# Mutating a minibinder against YfcL

The target was the YfcL protein from Alteromonadaceae: MQHQDTQQNQEPHQAFEALVDTIQNKFDGVVEHGTDQELFIAGYLSGHFSLVVSQCQLQGEETAAALNTQMLASLDKAFADGELEEPDQQQVKAFWAACIQ

The starting design was a 72-residue minibinder: DEEEDEAEEIVERMERLVERVARRLLDRIERRRRGRGDEEDWFRIQVLAHVIDYLFSKIPSRAERIIARERR

This is the structural model for those sequences.
């Protein structure tokens, strides 16, 4: 029988999913109360977030530390590529820092 | 009617922001079609597509809330 220990696999997965849900709710809160600029910043982060979450799951690294590290790497590469003006970069990083705490 | 003008302005502004992201997405796609792209371009294409999807999903809802708020 190759039945995995469901209890151990569920606990890290469930904690990561709860973290992901918490962060997604923070992005969506901008729709209710944010400016157009804040909505753009949240949308930009949400795009990176969607892909990075999938990467963490595929790599089996479902932790806040892995998520943060890979998010910052993804954002830094995009910034080096000139995707955003510097004020937008600062706002993206500030918003992400608030989300991950 | 002022509420409709304000909502239309917001939609136009958000559409311009989405167009900037879409332009970068198209640049990445063209680089890959020409054989000049790499794995980073593919990842970036997926990121930008999700950004566009998110923004389009929220623009109509935000405009509706602004109109409703102004009518109260």
């Amino acid at each position: 029988m190759q039945h995995q220990d469901t209890q151990q696999n569920q606990e890290p997965h469930q904690a990561f999913e709860a973290l992901v849900d918490t962060i997604q709710n923070k992005f969506d809160g901008v729709v209710e109360h944010g400016t157009d600029q804040e909505l753009f910043i949240a949308g930009y982060l949400s795009g990176h977030f969607s892909l990075v979450v999938s990467q963490c799951q595929l790599q089996g690294e479902e932790t806040a530390a892995a998520l943060n590290t890979q998010m910052l790497a993804s954002l830094d590469k995009a910034f080096a590529d000139g995707e955003l003006e510097e004020p937008d970069q600062q706002q993206v990083k500030a918003f992400w820092a608030a989300c991950i705490q | 009617d002022e509420e409709e003008d304000e909502a239309e302005e917001i939609v136009e502004r958000m559409e311009r922001l989405v167009e900037r992201v879409a332009r970068r997405l198209l640049d990445r796609i063209e680089r890959r079609r020409r054989g000049r792209g790499d794995e980073e371009d593919w990842f970036r294409i997926q990121v930008l597509a999700h950004v566009i999807d998110y923004l389009f999903s929220k623009i109509p809802s935000r405009a509706e809330r602004i109109i409703a708020r102004e009518r109260r």

All structures and binding effects described here were predicted by computer, not measured.

Trial 1. Mutating E to P at position 40, Q to N at 46 and Y to D at 54, all in the binder's second helix, was predicted to be damaging. Neither this variant nor the starting design docked reliably, so contacts could not explain the result. Proline does tend to disrupt helices.

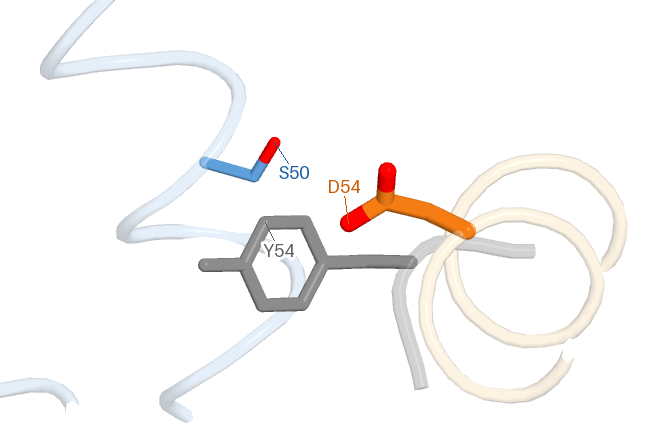
Y to D at position 54 near target S50, with the old binder overlaid on the new pose, the old side chain gray, the new one orange and target residues blue. These views use one predicted model apiece and draw its polar contacts as dashes; the discussion ignores those that don't recur across predictions.

Trial 2. With F to N at position 43 and V to Y at 51, the design was predicted to bind worse than the current lead, still the starting sequence. The second helix lost one aromatic ring and gained another, but no dependable interface emerged to show which mattered.

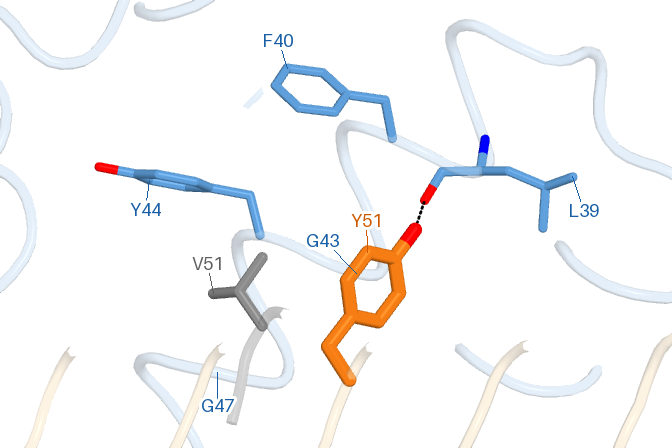
V to Y at position 51, with target L39, F40, G43, Y44 and G47.

Trial 3. R to W at position 44, Y to L at 54 and R to N at 62 also gave worse predicted binding. Removing positive charges from the second and third helices while reshaping position 54 left the binder's placement unresolved.

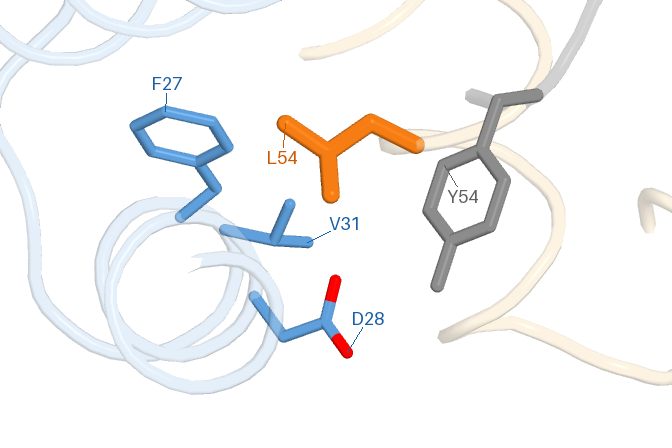
Y to L at position 54 with target F27, D28 and V31, the old binder overlaid on the new pose.

Trial 4. One mutation in each helix, R to H at position 13, E to N at 40 and R to V at 65, made a combination predicted to be damaging. Each replaced a charged side chain, but without a trustworthy complex the cause stayed unclear.

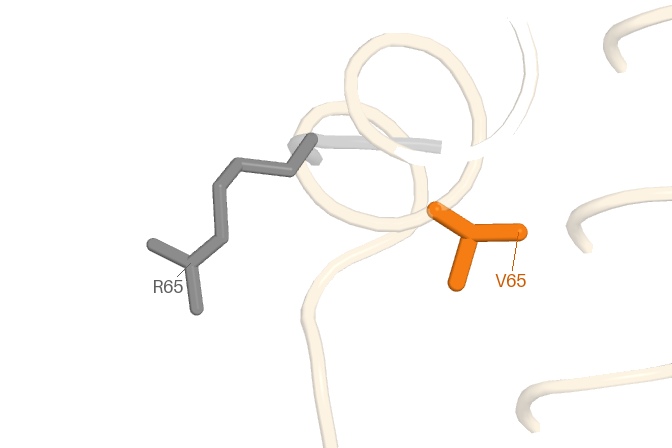
R to V at position 65, the old binder overlaid on the new pose, with no target residue close enough to draw.

Trial 5. The variant with I to L at position 10, Y to R at 54 and L to S at 55 was predicted to bind worse. Its second helix had become more polar, which may have removed useful hydrophobic surface, though the docking was too uncertain to tell.

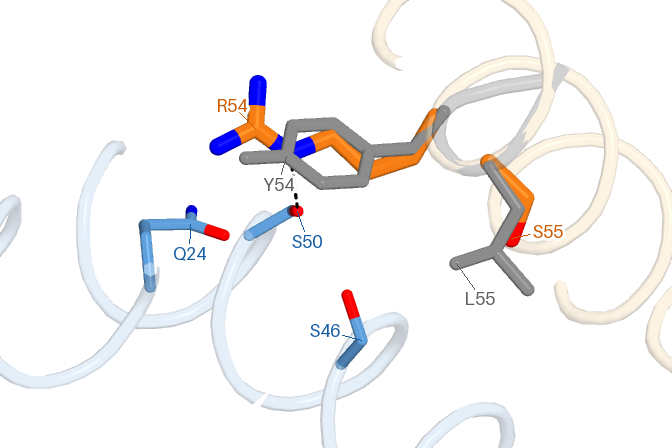
Y to R at position 54 and L to S at 55 with target Q24, S46 and S50, the old binder overlaid on the new pose.

Trial 6. L to P at position 55 and K to E at 58 were together predicted to be damaging. They put a proline and a charge reversal late in the second helix, and again there were no reliable contacts to interpret.

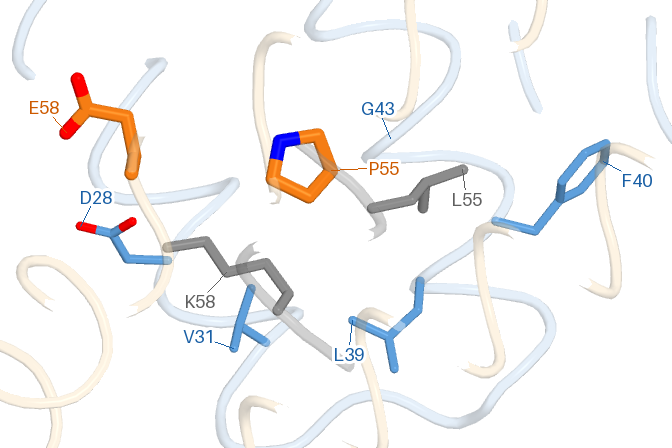
L to P at position 55 and K to E at 58, with target D28, V31, L39, F40 and G43.

Trial 7. R to I at position 13, R to E at 20 and L to A at 55 were predicted to be tolerated, with little net change. Since neither version docked convincingly, this said little about what those positions needed. The starting design remained the current lead.

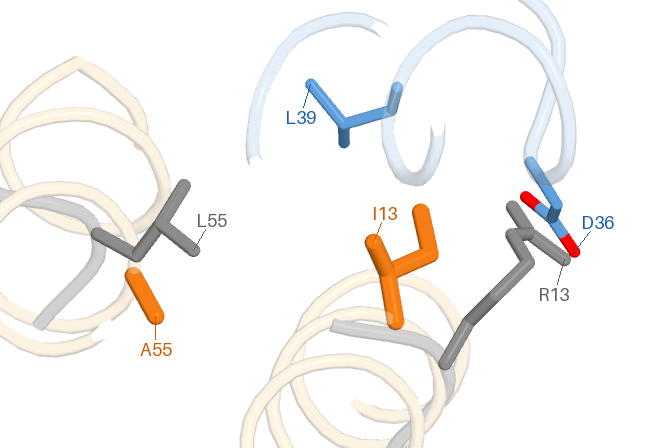
R to I at position 13 and L to A at 55 with target D36 and L39, the old binder overlaid on the new pose.

Trial 8. With H to N at position 50 and Y to W at 54, the design was predicted to bind better and became the current lead. A well-defined complex appeared. The binder's W54 nestled among target F27, V31, L39, A42, G43 and S46, while its N50 lay against target G47. Tryptophan's broad ring plausibly filled this largely hydrophobic patch better than Y, D, L or R could, although its contribution was never separated from that of N50.

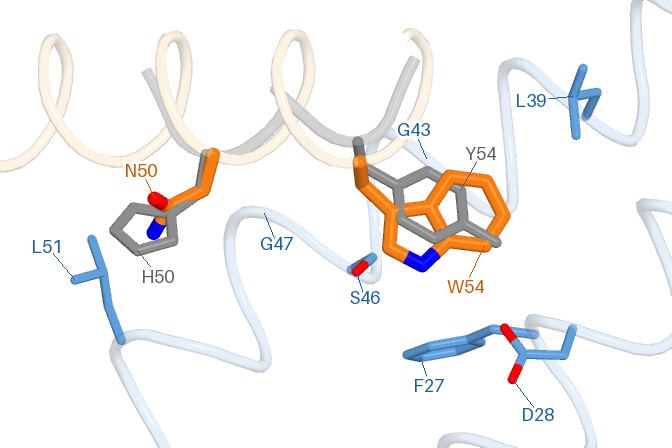
Y to W at position 54 and H to N at 50, with target F27, D28, L39, G43, S46, G47 and L51.

Trial 9. On its own, L to T at position 25 was predicted to be damaging. This first-helix leucine had rested against target Y44, and with threonine the whole docking became uncertain. A smaller, polar side chain that is less suited to helices may have weakened that contact or the binder's own fold.

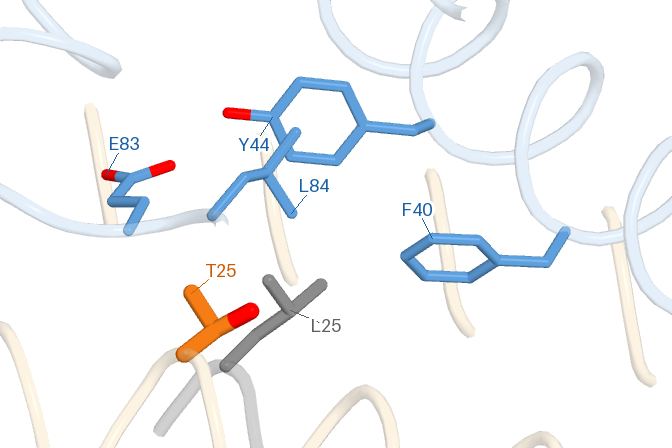
L to T at position 25, with target F40, Y44, E83 and L84.

Trial 10. F to L at position 43 and R to Q at 44 were predicted to be advantageous, and both were carried forward. Their own contacts did not explain why. The binder's F43 had leaned on target L51, whereas L43 only grazed L51 and Q55. Its R44 had formed a salt bridge with target D81, whereas Q44 just brushed A78. The gain may have come from elsewhere, as binder R20 paired with target D88 and binder L48 met target E83.

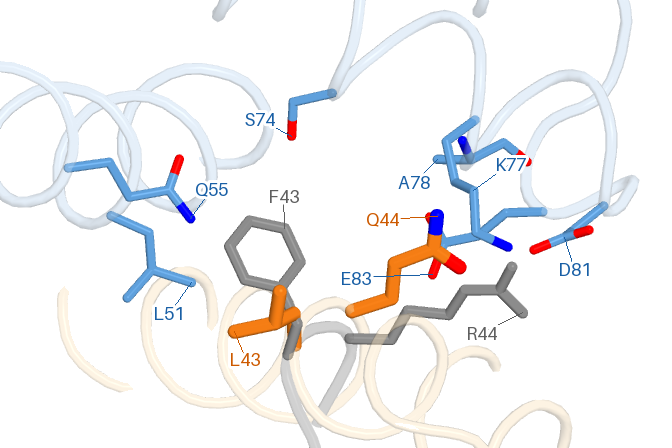
R to Q at position 44 and F to L at 43, with target L51, Q55, S74, K77, A78, D81 and E83.

Trial 11. Mutating R to G at position 28 and D to E at 41 gave a design predicted to bind worse. The binder's R28 had formed salt bridges with target D81 and E83, which glycine could not replace, while neither acid at position 41 engaged the target consistently. The new contacts of trial 10 also vanished, though binder R24 took over the pairing with target D88. Lost charge pairing and glycine's flexibility in the first helix were plausible causes.

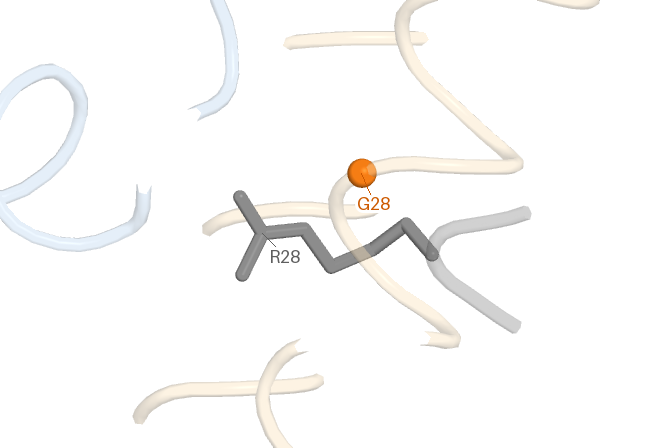
R to G at position 28, the old binder overlaid on the new pose, with no target residue near enough to show.

Trial 12. R to L at position 24, A to L at 49 and V to M at 51 were predicted to be advantageous, giving a new current lead. The binder's L24 gave up arginine's hydrogen bond to the backbone of target E83 but still touched that residue and added F40. Its M51 kept valine's contacts with target G43 and Y44 and also reached F40, while position 49 stayed off the interface. Better hydrophobic cover for F40 may have helped. So might new contacts from binder R13 to target G34 and L39 and from R16 to target D36, although others, including W54's hydrogen bond to target S46, were lost.

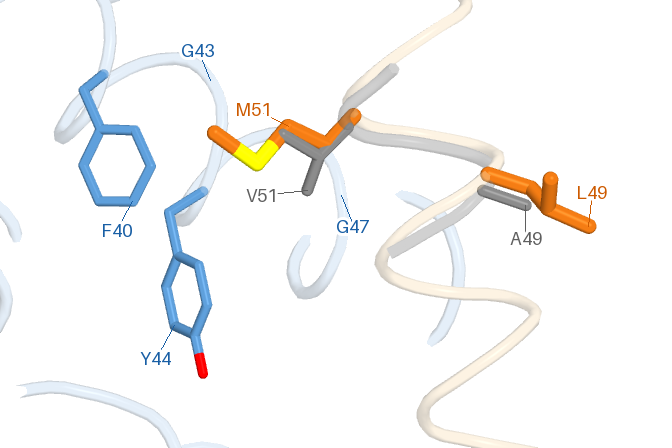
V to M at position 51 and A to L at 49, with target F40, G43, Y44 and G47.

Trial 13. After L to V at position 17 alone, the design was predicted to bind better, and the mutation was kept. Both side chains touched target D36, L39 and F40, but the surroundings shifted. Binder I10 reached target E32, and binder R13 met G34 more closely and hydrogen-bonded to the backbone of V31. Salt bridges from binder R13 to target D36 and binder E40 to target K77 disappeared. The shorter valine perhaps let the first helix settle closer to the target's loop.

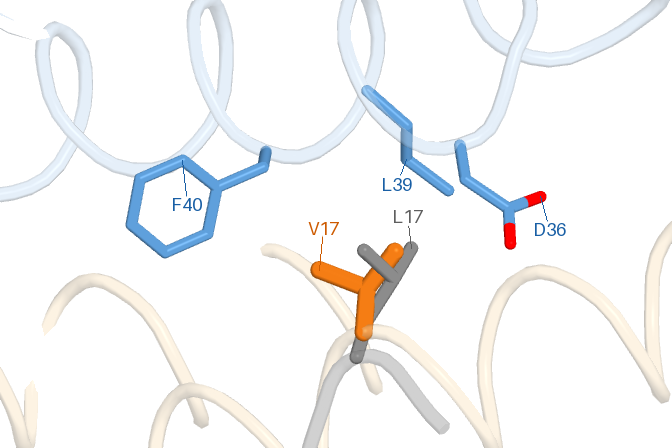
L to V at position 17, with target D36, L39 and F40.

Trial 14. R to N at position 31 was predicted to be tolerated, leaving binding about the same, and was not adopted. The binder lost a salt bridge to target D81, but its E40 moved away from that like-charged residue and touched target K77. These effects may have cancelled, or the bridge may have contributed little.

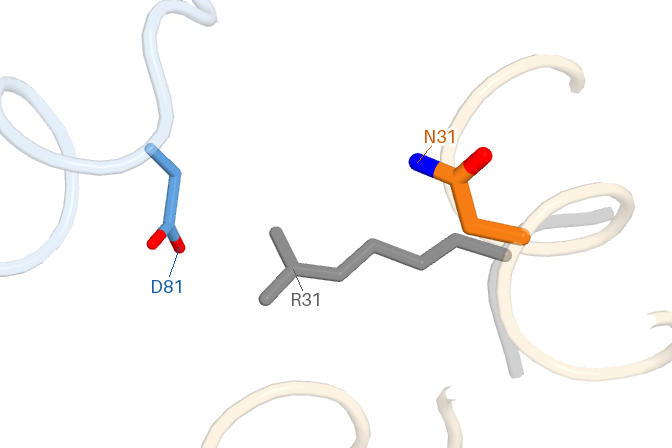
R to N at position 31, with target D81.

Trial 15. V to F at position 17 was predicted to be damaging. Phenylalanine still touched target L39 and F40 but lost D36. The contacts that binder I10 and R13 had gained in trial 13 disappeared, despite new ones elsewhere, such as binder L24 with target Y44 and L84. This supported the idea that bulk at position 17 held the helix away from the target's loop.

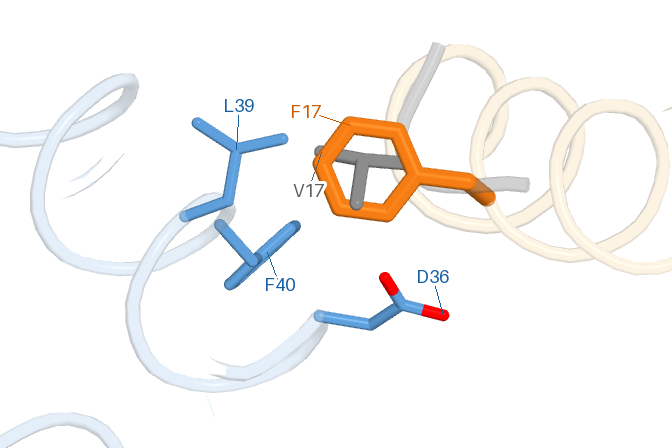
V to F at position 17, with target D36, L39 and F40.

Trial 16. The design with M to R at position 14, D to S at 41 and V to A at 47 was predicted to bind better and became the current lead. The binder's M14 had lain against target V31 and L39, while R14 only skimmed L39. Its V47 had touched target G47, H48 and L51, while A47 kept just H48. Serine made no lasting contact, but it removed a negative charge close to target D81, whose backbone now accepted a hydrogen bond from binder R31. Relief of repulsion may have outweighed the lost packing, though no mutation was tested alone.

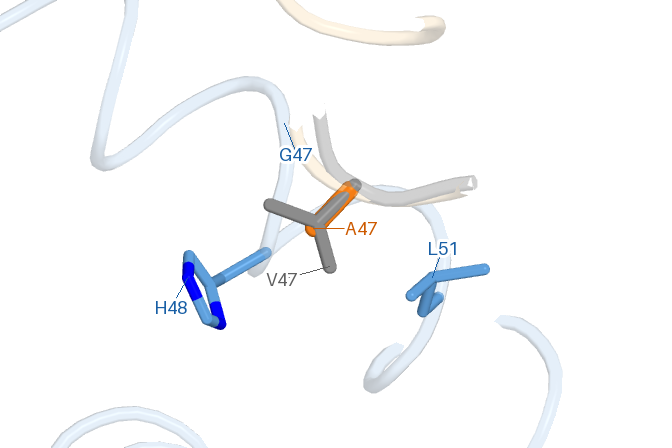
V to A at position 47, with target G47, H48 and L51.

Trial 17. R to Q at position 13, V to L at 17 and I to L at 59 together gave worse predicted binding. The binder's Q13 kept the hydrogen bond to target G34's backbone and formed one with D36, but lost arginine's packing along G34, T35 and D36. In the binder's loop, L59 retained target L39 but not V31. Leucine at 17 touched the same residues as valine, yet binder I10 again lost target E32, consistent with the earlier preference for a smaller side chain.

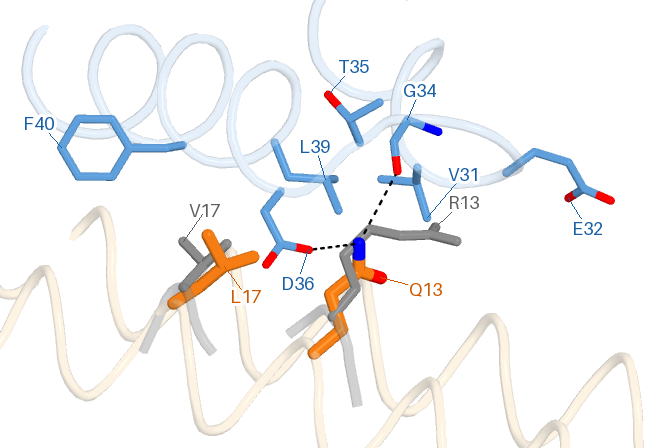
R to Q at position 13 and V to L at 17, with target V31, E32, G34, T35, D36, L39 and F40.

The best design came from trial 16 and carried the mutations of trials 8, 10, 12, 13 and 16. It was predicted to bind far better than the start, with a confidently modelled interface.

Its sequence was: DEEEDEAEEIVERRERVVERVARLLLDRIERRRRGRGDEESWLQIQALLNMIDWLFSKIPSRAERIIARERR

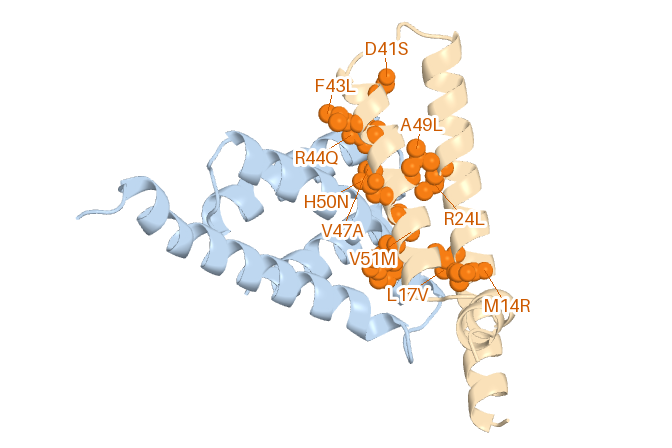
The final complex, with the target pale blue, the binder pale orange and side chains that differ from the start shown as orange spheres.

The predictions favored a hydrophobic center built from the binder's first two helices. A large aromatic, W54, covered the target patch around F27, V31 and L39, with nonpolar L55 and I59 alongside and the small, polar N50 against target G47. Binder V17, V21, L24 and M51 surrounded target F40. Single mutations gave the clearest guidance, favoring valine over leucine or phenylalanine at position 17, and leucine over threonine at 25.

Around that center, the modelled interface matched positive side chains to the target's acids: binder R16 to D36, R20 to D88, R28 to D81 and E83, and K58 to D28. Binder R13 lay along the target's G34 loop. Not every salt bridge was needed, since those from binder positions 31 and 44 could go without a net predicted loss. The predictions argued against bulk at position 17 and, more tentatively because the mutations came in groups, against negative charge near target D81, glycine at 28 and proline in the second helix.